Interviewer: The target is a HesB/YadR/YfhF family protein from Bacillaceae: MTISIDQNAYKWFEKEFEIPKPFFIRLYPQYAGFGDKNKGYSLAFSLETPTIAAQQQEIDGITFYVESNDTWFFDETDVEIKYSDAVQEIIAAYKEHH

The starting antibody Fv, numbered sequentially along each chain, is: VH: EVQLVQSGAEVKKPGESLKISCRGSGYSYSLNVVGWVRQMPGKGLEWMGIILRFNSFTRYSPSFQGQVTISADKSINTAYLQWSSLKASDTAMYYCARLEFLLSGSSKLIDYWGQGTLVTVSS VL: DIQMTQSPSSLSASVGDRVTITCRASQSIRKYLNWYQQKPGKTPKLLIYAVSNLESGVPSRFSGSGSGTDFTLTISSLQPEDFATYYCQQSKGILRLSFGQGTKVEIK

A model of the two together, with the target as the first chain:
Amino acid sequence: MTISIDQNAYKWFEKEFEIPKPFFIRLYPQYAGFGDKNKGYSLAFSLETPTIAAQQQEIDGITFYVESNDTWFFDETDVEIKYSDAVQEIIAAYKEHH
Amino acid sequence: EVQLVQSGAEVKKPGESLKISCRGSGYSYSLNVVGWVRQMPGKGLEWMGIILRFNSFTRYSPSFQGQVTISADKSINTAYLQWSSLKASDTAMYYCARLEFLLSGSSKLIDYWGQGTLVTVSS
Amino acid sequence: DIQMTQSPSSLSASVGDRVTITCRASQSIRKYLNWYQQKPGKTPKLLIYAVSNLESGVPSRFSGSGSGTDFTLTISSLQPEDFATYYCQQSKGILRLSFGQGTKVEIK
């Protein structure tokens, strides 16, 4: 499993927070609420330093990572974090391994 | 389950100092972004400011800048709200709150509140 | 700073009534709008996030709508447990939140 952050998503995180670099974005699964996705978990993020990162990507002072305890959510998939101009929000795109 | 436990009610006189606390029980990475909310008697909720626990970066609402100090202790999952010199107008309920950020849907919300700390300042 | 203005500041209603509360932002916040309920002596409780998504355990009589600057919380058939104060909260400024002044819903 891999994590990729597209350039526009990176710029969104940088601009949205406006905090001193370096900083860390933890990506983690959260169980979706009633009437939401209906498919179980969705991605959330938090501003915290890694404990035991299984996957990470650093872009210009911002580190995006997944903790090893959370890898079960991403097994058999690759994840791209994108900024969608169409809906003007950050989205996660999942792709199965072949 | 995450719980935010605040320090107990305080009765103080004008000019006294005070430091109240908000401790996360069950330690979670989600407690790294903590906000404070004031509610004066009979009034609405007022956002005071936020702290990032990992680097102690703070951002205050303009009306609270210079009026209070928000701080945190990295080692014990605790955030603090502090006054150097209390005024009678500081009489209020103070809530700590955890911010949750959902990537999908781009939602930012307060998903957990502390039970509140009542601060009464009177001569 | 993004100011949030709620209307009305208070209202009286009977059980079974349809209640509508509005919230206006001083600038576009797109869909970054949440609603909270607070009963006397209790901590606030999240009802709705991102305009229209009900938090787990929230009854379906609550609904939210709107976008940009104008938002609405609707209670389709008011129940005794719904008498409370309701707050909108913008989350577009991810580290710069703000609340509306609140709308108190009272028994008529």
């Amino acid at each position: 499993m891999t994590i990729s952050i597209d350039q526009n998503a990176y710029k969104w995180f940088e601009k949205e927070f406006e905090i001193p670099k370096p900083f860390f974005i933890r990506l983690y699964p959260q169980y979706a609420g009633f009437g939401d996705k209906n498919k179980g978990y969705s991605l959330a993020f938090s501003l915290e330093t890694p404990t035991i990162a299984a996957q990470q990507q650093e872009i210009d002072g911002i580190t995006f990572y997944v903790e090893s305890n959370d890898t079960w959510f991403f097994d058999e998939t690759d994840v791209e974090i994108k900024y969608s101009d169409a809906v003007q929000e950050i989205i996660a795109a999942y792709k199965e391994h072949h | 389950e995450v719980q935010l436990v605040q320090s107990g009610a305080e009765v103080k006189k004008p000019g006294e100092s005070l430091k109240i606390s908000c401790r996360g029980s069950g330690y979670s990475y989600s407690l790294n972004v903590v906000g404070w909310v004031r509610q004066m008697p009979g009034k609405g909720l007022e956002w005071m400011g936020i702290i990032l626990r990992f680097n102690s970066f703070t951002r205050y609402s303009p009306s609270f800048q210079g009026q209070v100090t928000i701080s945190a202790d990295k080692s014990i999952n605790t955030a603090y709200l502090q006054w150097s010199s209390l005024k009678a107008s500081d009489t209020a309920m103070y809530y700590c709150a955890r911010l949750e950020f959902l990537l999908s849907g781009s939602s930012k919300l307060i998903d957990y509140w502390g039970q509140g700390t009542l601060v009464t300042v009177s001569s | 700073d993004i100011q949030m203005t709620q209307s009305p500041s208070s209202l009286s209603a009977s059980v079974g009534d349809r209640v509508t509360i509005t919230c206006r932002a001083s600038q576009s916040i797109r869909k970054y709008l949440n609603w909270y309920q607070q009963k006397p002596g209790k901590t606030p409780k999240l009802l709705i996030y991102a305009v229209s998504n009900l938090e787990s355990g929230v009854p379906s009589r609550f609904s939210g709508s709107g976008s940009g600057t104008d938002f609405t919380l609707t209670i389709s058939s008011l129940q005794p447990e719904d008498f409370a104060t309701y707050y909108c909260q913008q989350s577009k400024g991810i580290l710069r939140l703000s609340f509306g002044q609140g709308t108190k819903v009272e028994i008529k």

All structures and outcomes here are computed predictions, not measurements, and real binding may differ.

What does light L54V do?

Designer: It is predicted to be harmless, with no gain. Neither leucine nor valine at this CDR-L2 position keeps a contact with the target. The starting design remains the template, the best so far and the basis for the next edit.

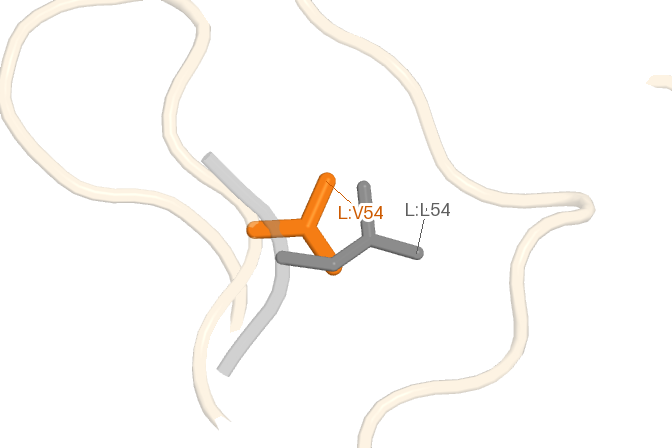
Light L54V, with no target residue near enough to draw; close-ups show old side chains in gray, new ones in orange and target residues in blue. Throughout, dashed lines are the polar contacts of just the one model drawn; the text follows the consensus of the predictions, so the two can differ.

Interviewer: What about heavy E100V?

Designer: It ranks higher and becomes the template. In CDR-H3, Glu100 hydrogen-bonds to target Tyr28 and Gln30, which valine only grazes. Heavy Phe101 gains packing on target Leu47 and heavy Lys108 on target Glu16, while CDR-H2 loses some. Possibly the glutamate's hydrogen bonds don't repay the cost of taking its charge out of water.

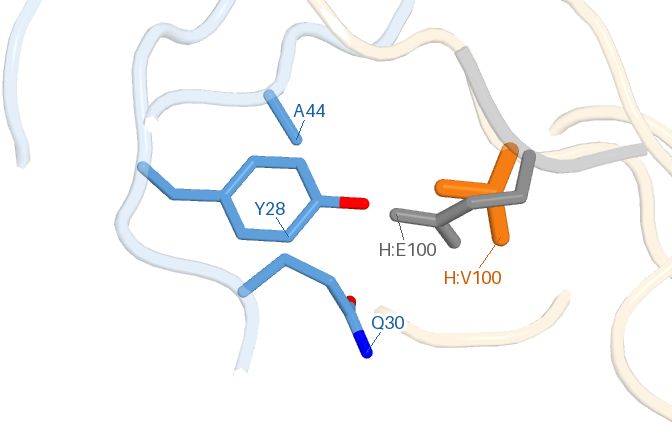
Heavy E100V beside target Tyr28, Gln30 and Ala44.

Interviewer: And heavy F101I with light G93A?

Designer: That design ranks lower, so the template stays. Heavy Phe101 lies against target Phe17, Phe45 and Leu47. Isoleucine keeps the backbone hydrogen bond to Phe45 but no longer reaches Leu47, which suggests this hydrophobic patch suits a broad ring. Light position 93 has no lasting contact either way, though its effect can't be separated.

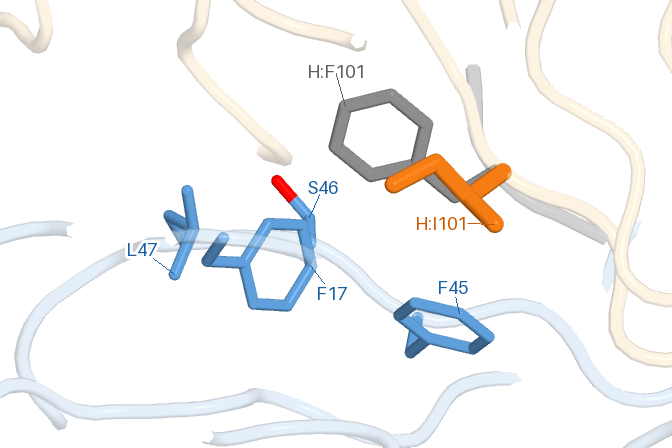
Heavy F101I with target Phe17, Phe45 and Leu47.

Interviewer: How does light K31R fare?

Designer: It is predicted to be tolerated, and isn't kept. Lys31 in CDR-L1 forms a salt bridge with target Glu89, which arginine only brushes. A bridge appears between light Arg96 and target Glu18, perhaps offsetting the loss.

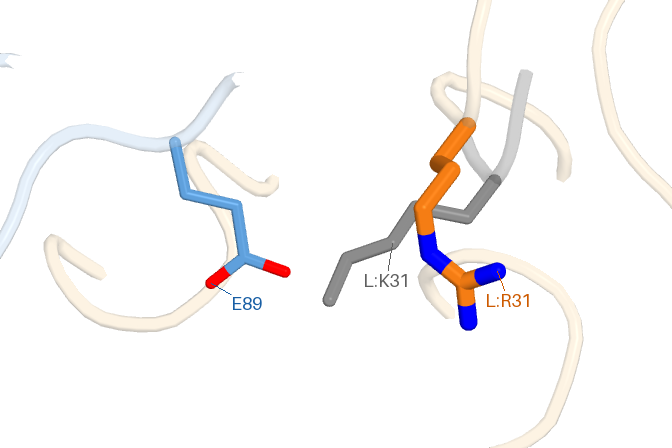
Light K31R near target Glu89.

Interviewer: What happens with heavy V100A and light K92I?

Designer: The design ranks about level, and the template stands. Alanine gives up valine's faint contact with target Tyr28 and Gln30, while light position 92 skims target Glu16 as either residue. This suggests that the earlier gain at heavy position 100 comes more from removing glutamate than from adding valine.

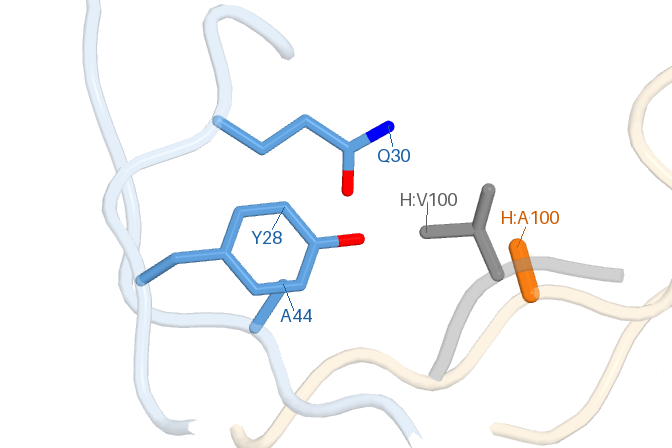
Heavy V100A with target Tyr28, Gln30 and Ala44.

Interviewer: And heavy L102S together with heavy S104H?

Designer: The pair is predicted to be harmful and is dropped. Leu102 in CDR-H3 rests on target Gln30 and Ala44, where serine makes only glancing contacts. Heavy His104 picks up target Phe34, but heavy Phe101, Leu103 and Lys108 each lose some packing. The loop may sit less snugly, and either edit could be responsible.

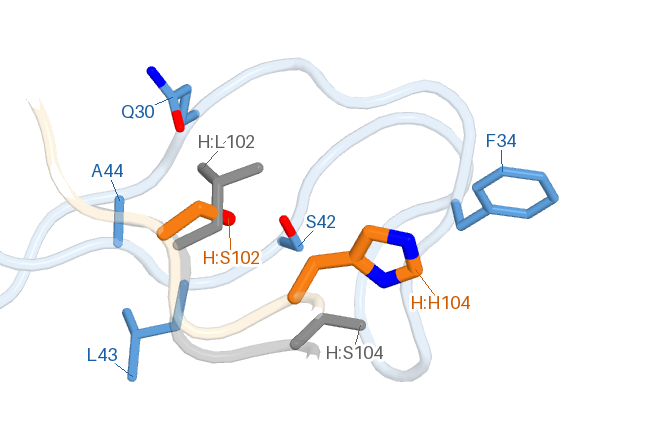
Heavy L102S and S104H among target Gln30, Phe34, Leu43 and Ala44.

Interviewer: What about heavy S104E with light I94S?

Designer: This design is more likely to bind, by the model, and both edits enter the template. Ile94 in CDR-L3 leans on target Glu16 and Phe17, whereas serine hydrogen-bonds to their backbone. Heavy Arg59 also gains a bond to the backbone of target Phe17. Heavy position 104 hardly meets target Leu43 before or after. A smaller residue may fit better against the target's helix, but neither edit is tested alone.

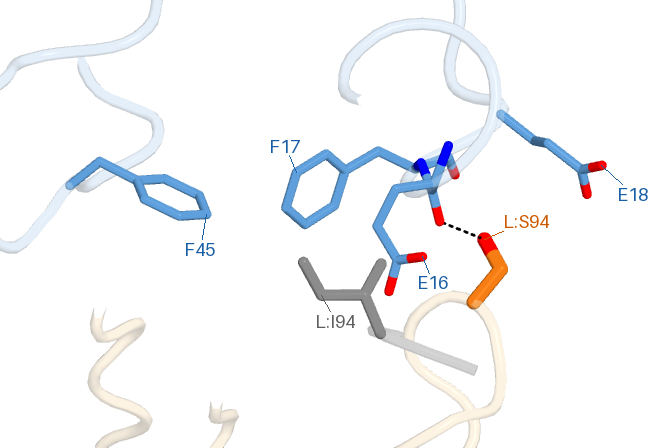
Light I94S beside target Glu16, Phe17 and Glu18.

Interviewer: How do heavy F101S and light E55D do?

Designer: They rank far lower and are discarded. Serine at heavy position 101 keeps the backbone bond and some packing with target Phe45, but loses target Phe17 and Leu47. The light edit, in CDR-L2, removes only a faint contact with target Gly33. The missing ring is the likelier cause, consistent with the milder drop in the isoleucine design.

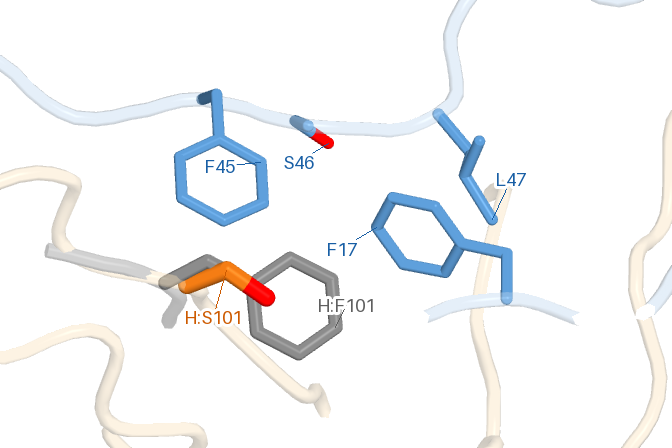
Heavy F101S with target Phe17, Phe45 and Leu47.

Interviewer: And heavy L103Y plus heavy L109V?

Designer: Together they are predicted to be severely damaging, so the template holds. Leu103 in CDR-H3 nestles among target Leu43, Phe45, Ile81, Ile90, Ile91 and Ala92. Tyrosine adds a hydrogen bond to the Ala92 backbone but loses Phe45, Ile81 and Ile90. Its long, polar-tipped ring probably fits this hydrophobic pocket poorly. Heavy position 109 stays off the target, although an indirect effect is possible.

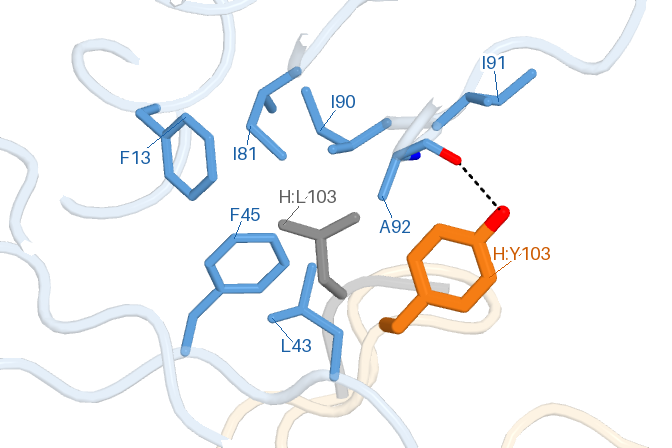
Heavy L103Y among target Leu43, Phe45, Ile81, Ile90 and Ala92.

Interviewer: What does heavy L103N do alone?

Designer: It makes the design less likely to bind, by the model, and leucine stays. Asparagine preserves the backbone bond with target Leu43 and the packing on Leu43 and Phe45, but loses the rest of the pocket. Since it is close to leucine in size, the pocket appears to need a nonpolar side chain.

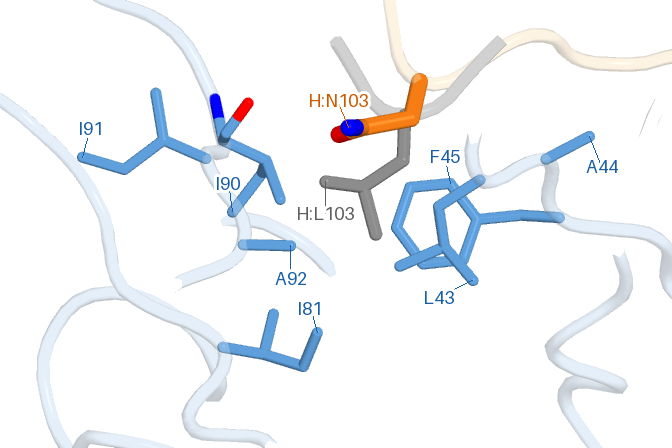
Heavy L103N among target Leu43, Phe45, Ile81 and Ile90.

Interviewer: What about heavy R59N with light R30K?

Designer: They are predicted to be tolerated, but aren't carried forward. Arg59 in CDR-H2 hydrogen-bonds to the backbone of target Phe17 and Glu18, and Arg30 in CDR-L1 to that of target Gln88. The replacements lose these bonds at little apparent cost, perhaps because water can satisfy the same groups.

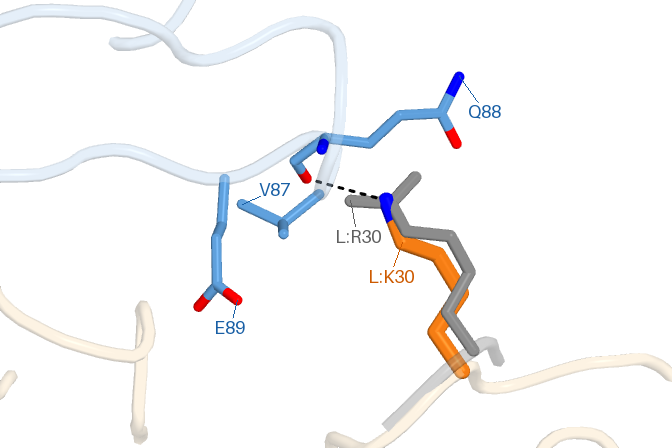
Light R30K near target Val87, Gln88 and Glu89.

Interviewer: And heavy S106T with heavy L109W?

Designer: The ranking hardly moves, and the template is unchanged. Threonine in CDR-H3 keeps serine's contact with target Trp12 and adds target Ile90, while the new tryptophan finds no stable partner on the target. Heavy Leu103 trades target Ile91 and Ala92 for Phe13 and Leu27, so the packing seems rearranged without being improved.

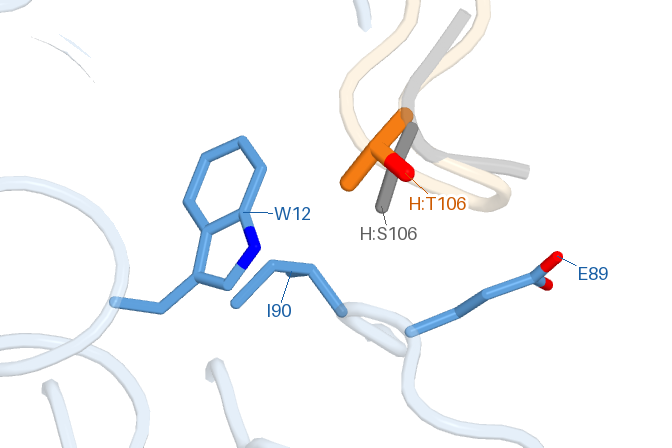
Heavy S106T beside target Trp12, Glu89 and Ile90.

Interviewer: How does light S94G fare?

Designer: It is predicted to be harmless, though the template keeps serine. Glycine loses the hydrogen bonds to the backbone of target Glu16 and Phe17, so those look dispensable. If this position contributes to the earlier gain, shedding isoleucine's bulk is the better explanation.

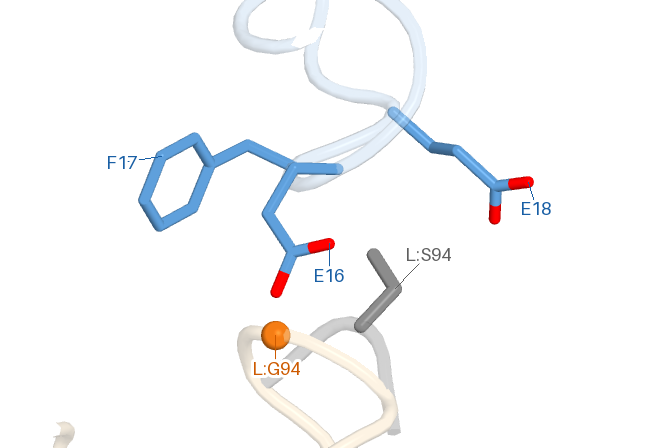
Light S94G with target Glu16, Phe17 and Glu18.

Interviewer: What happens with heavy N32P and light Y32R?

Designer: The pair is predicted to be advantageous and forms the new template. In CDR-H1, proline still rests against target Glu48 but lacks asparagine's hydrogen bond to it. In CDR-L1, tyrosine only skims target Gln88 and Glu89, whereas arginine makes salt bridges to target Glu16 and Glu89. Light Arg30 also takes over light Lys31's bridge to Glu89. A positive charge between these acidic residues plausibly helps, and proline may stiffen its loop, but their shares are unknown.

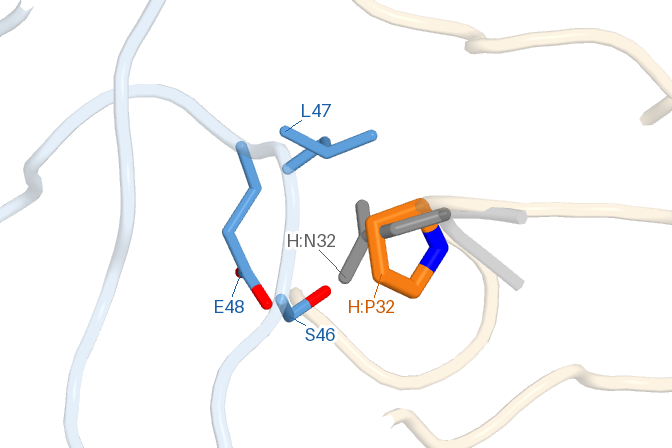
Heavy N32P beside target Ser46, Leu47 and Glu48.

Interviewer: And heavy N55L with light Y49M?

Designer: That design is about as likely to bind as the template, by the model, and isn't adopted. In CDR-H2, leucine exchanges a slight contact with target Pro20 for packing on target Leu47. The framework methionine reaches target Ala32 and Phe34, which tyrosine doesn't. However, heavy Phe54 shifts away from target Phe23, Phe24 and Thr49, which may cancel the gains.

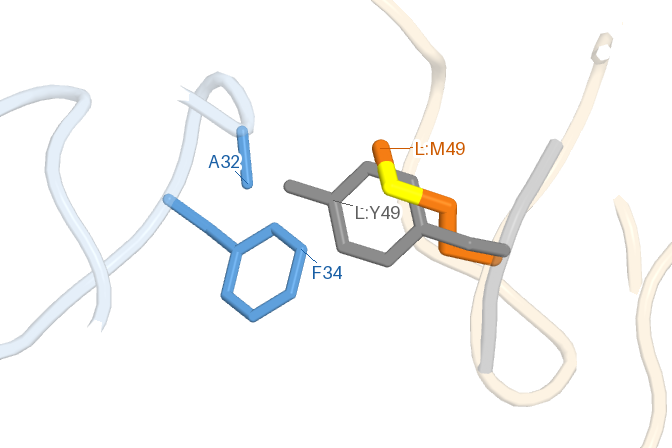
Light Y49M near target Ala32 and Phe34.

Interviewer: What about heavy F54V and heavy K108Q?

Designer: They rank lower, so neither is kept. Phe54 in CDR-H2 covers target Phe23, Phe24, Leu47 and Thr49, and valine retains only Thr49. In CDR-H3, glutamine loses lysine's salt bridge to target Glu16 and its packing on target Phe17. Either the smaller hydrophobic surface or the missing charge could explain the drop.

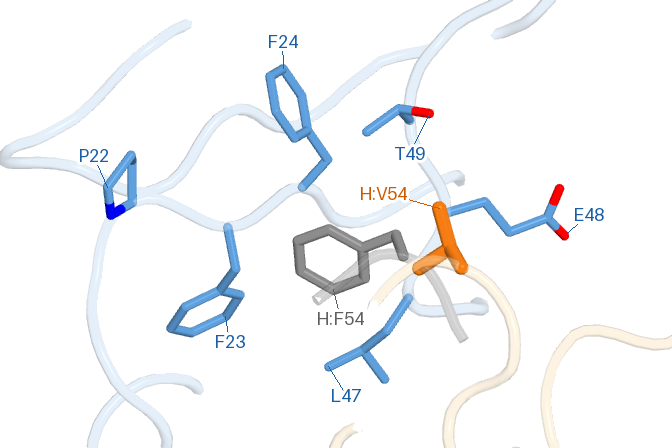
Heavy F54V with target Phe23, Phe24, Leu47 and Thr49.

Interviewer: Which design is best overall?

Designer: The one carrying heavy N32P, E100V and S104E with light Y32R and I94S. It ranks far higher than the start, and its interface is predicted with confidence. Its sequence is: VH: EVQLVQSGAEVKKPGESLKISCRGSGYSYSLPVVGWVRQMPGKGLEWMGIILRFNSFTRYSPSFQGQVTISADKSINTAYLQWSSLKASDTAMYYCARLVFLLEGSSKLIDYWGQGTLVTVSS VL: DIQMTQSPSSLSASVGDRVTITCRASQSIRKRLNWYQQKPGKTPKLLIYAVSNLESGVPSRFSGSGSGTDFTLTISSLQPEDFATYYCQQSKGSLRLSFGQGTKVEIK

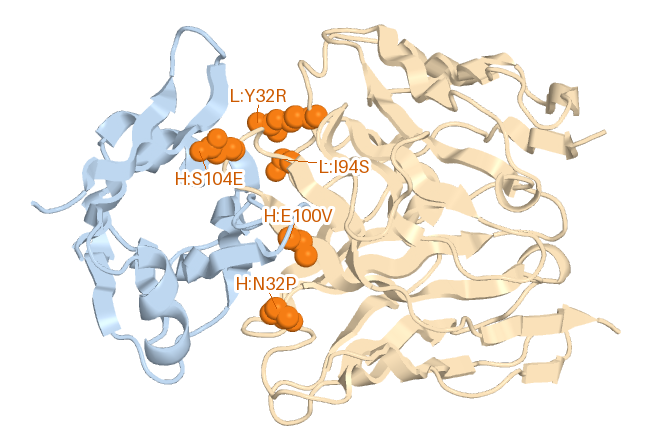
The final complex, with the target in pale blue, the binder in pale orange and side chains that differ from the start as orange spheres.

Interviewer: So what does this target want from a binder?

Designer: The predictions favor a CDR-H3 that pairs its backbone with target Leu43 and Phe45 and covers the hydrophobic surface around them. That means an aromatic ring at heavy 101 and leucine in the pocket at heavy 103. Paired edits also point to keeping heavy Leu102 and Phe54, and to positive charges at heavy 108 and light 32, facing the acidic patch of target Glu16 and Glu89. Small, uncharged residues suit heavy 100 and light 94.

The predictions disfavor glutamate at heavy 100, smaller side chains at heavy 101, and polar or oversized ones at heavy 103. Several side-chain hydrogen bonds appear expendable, so hydrophobic packing at the center should not be traded away to gain one.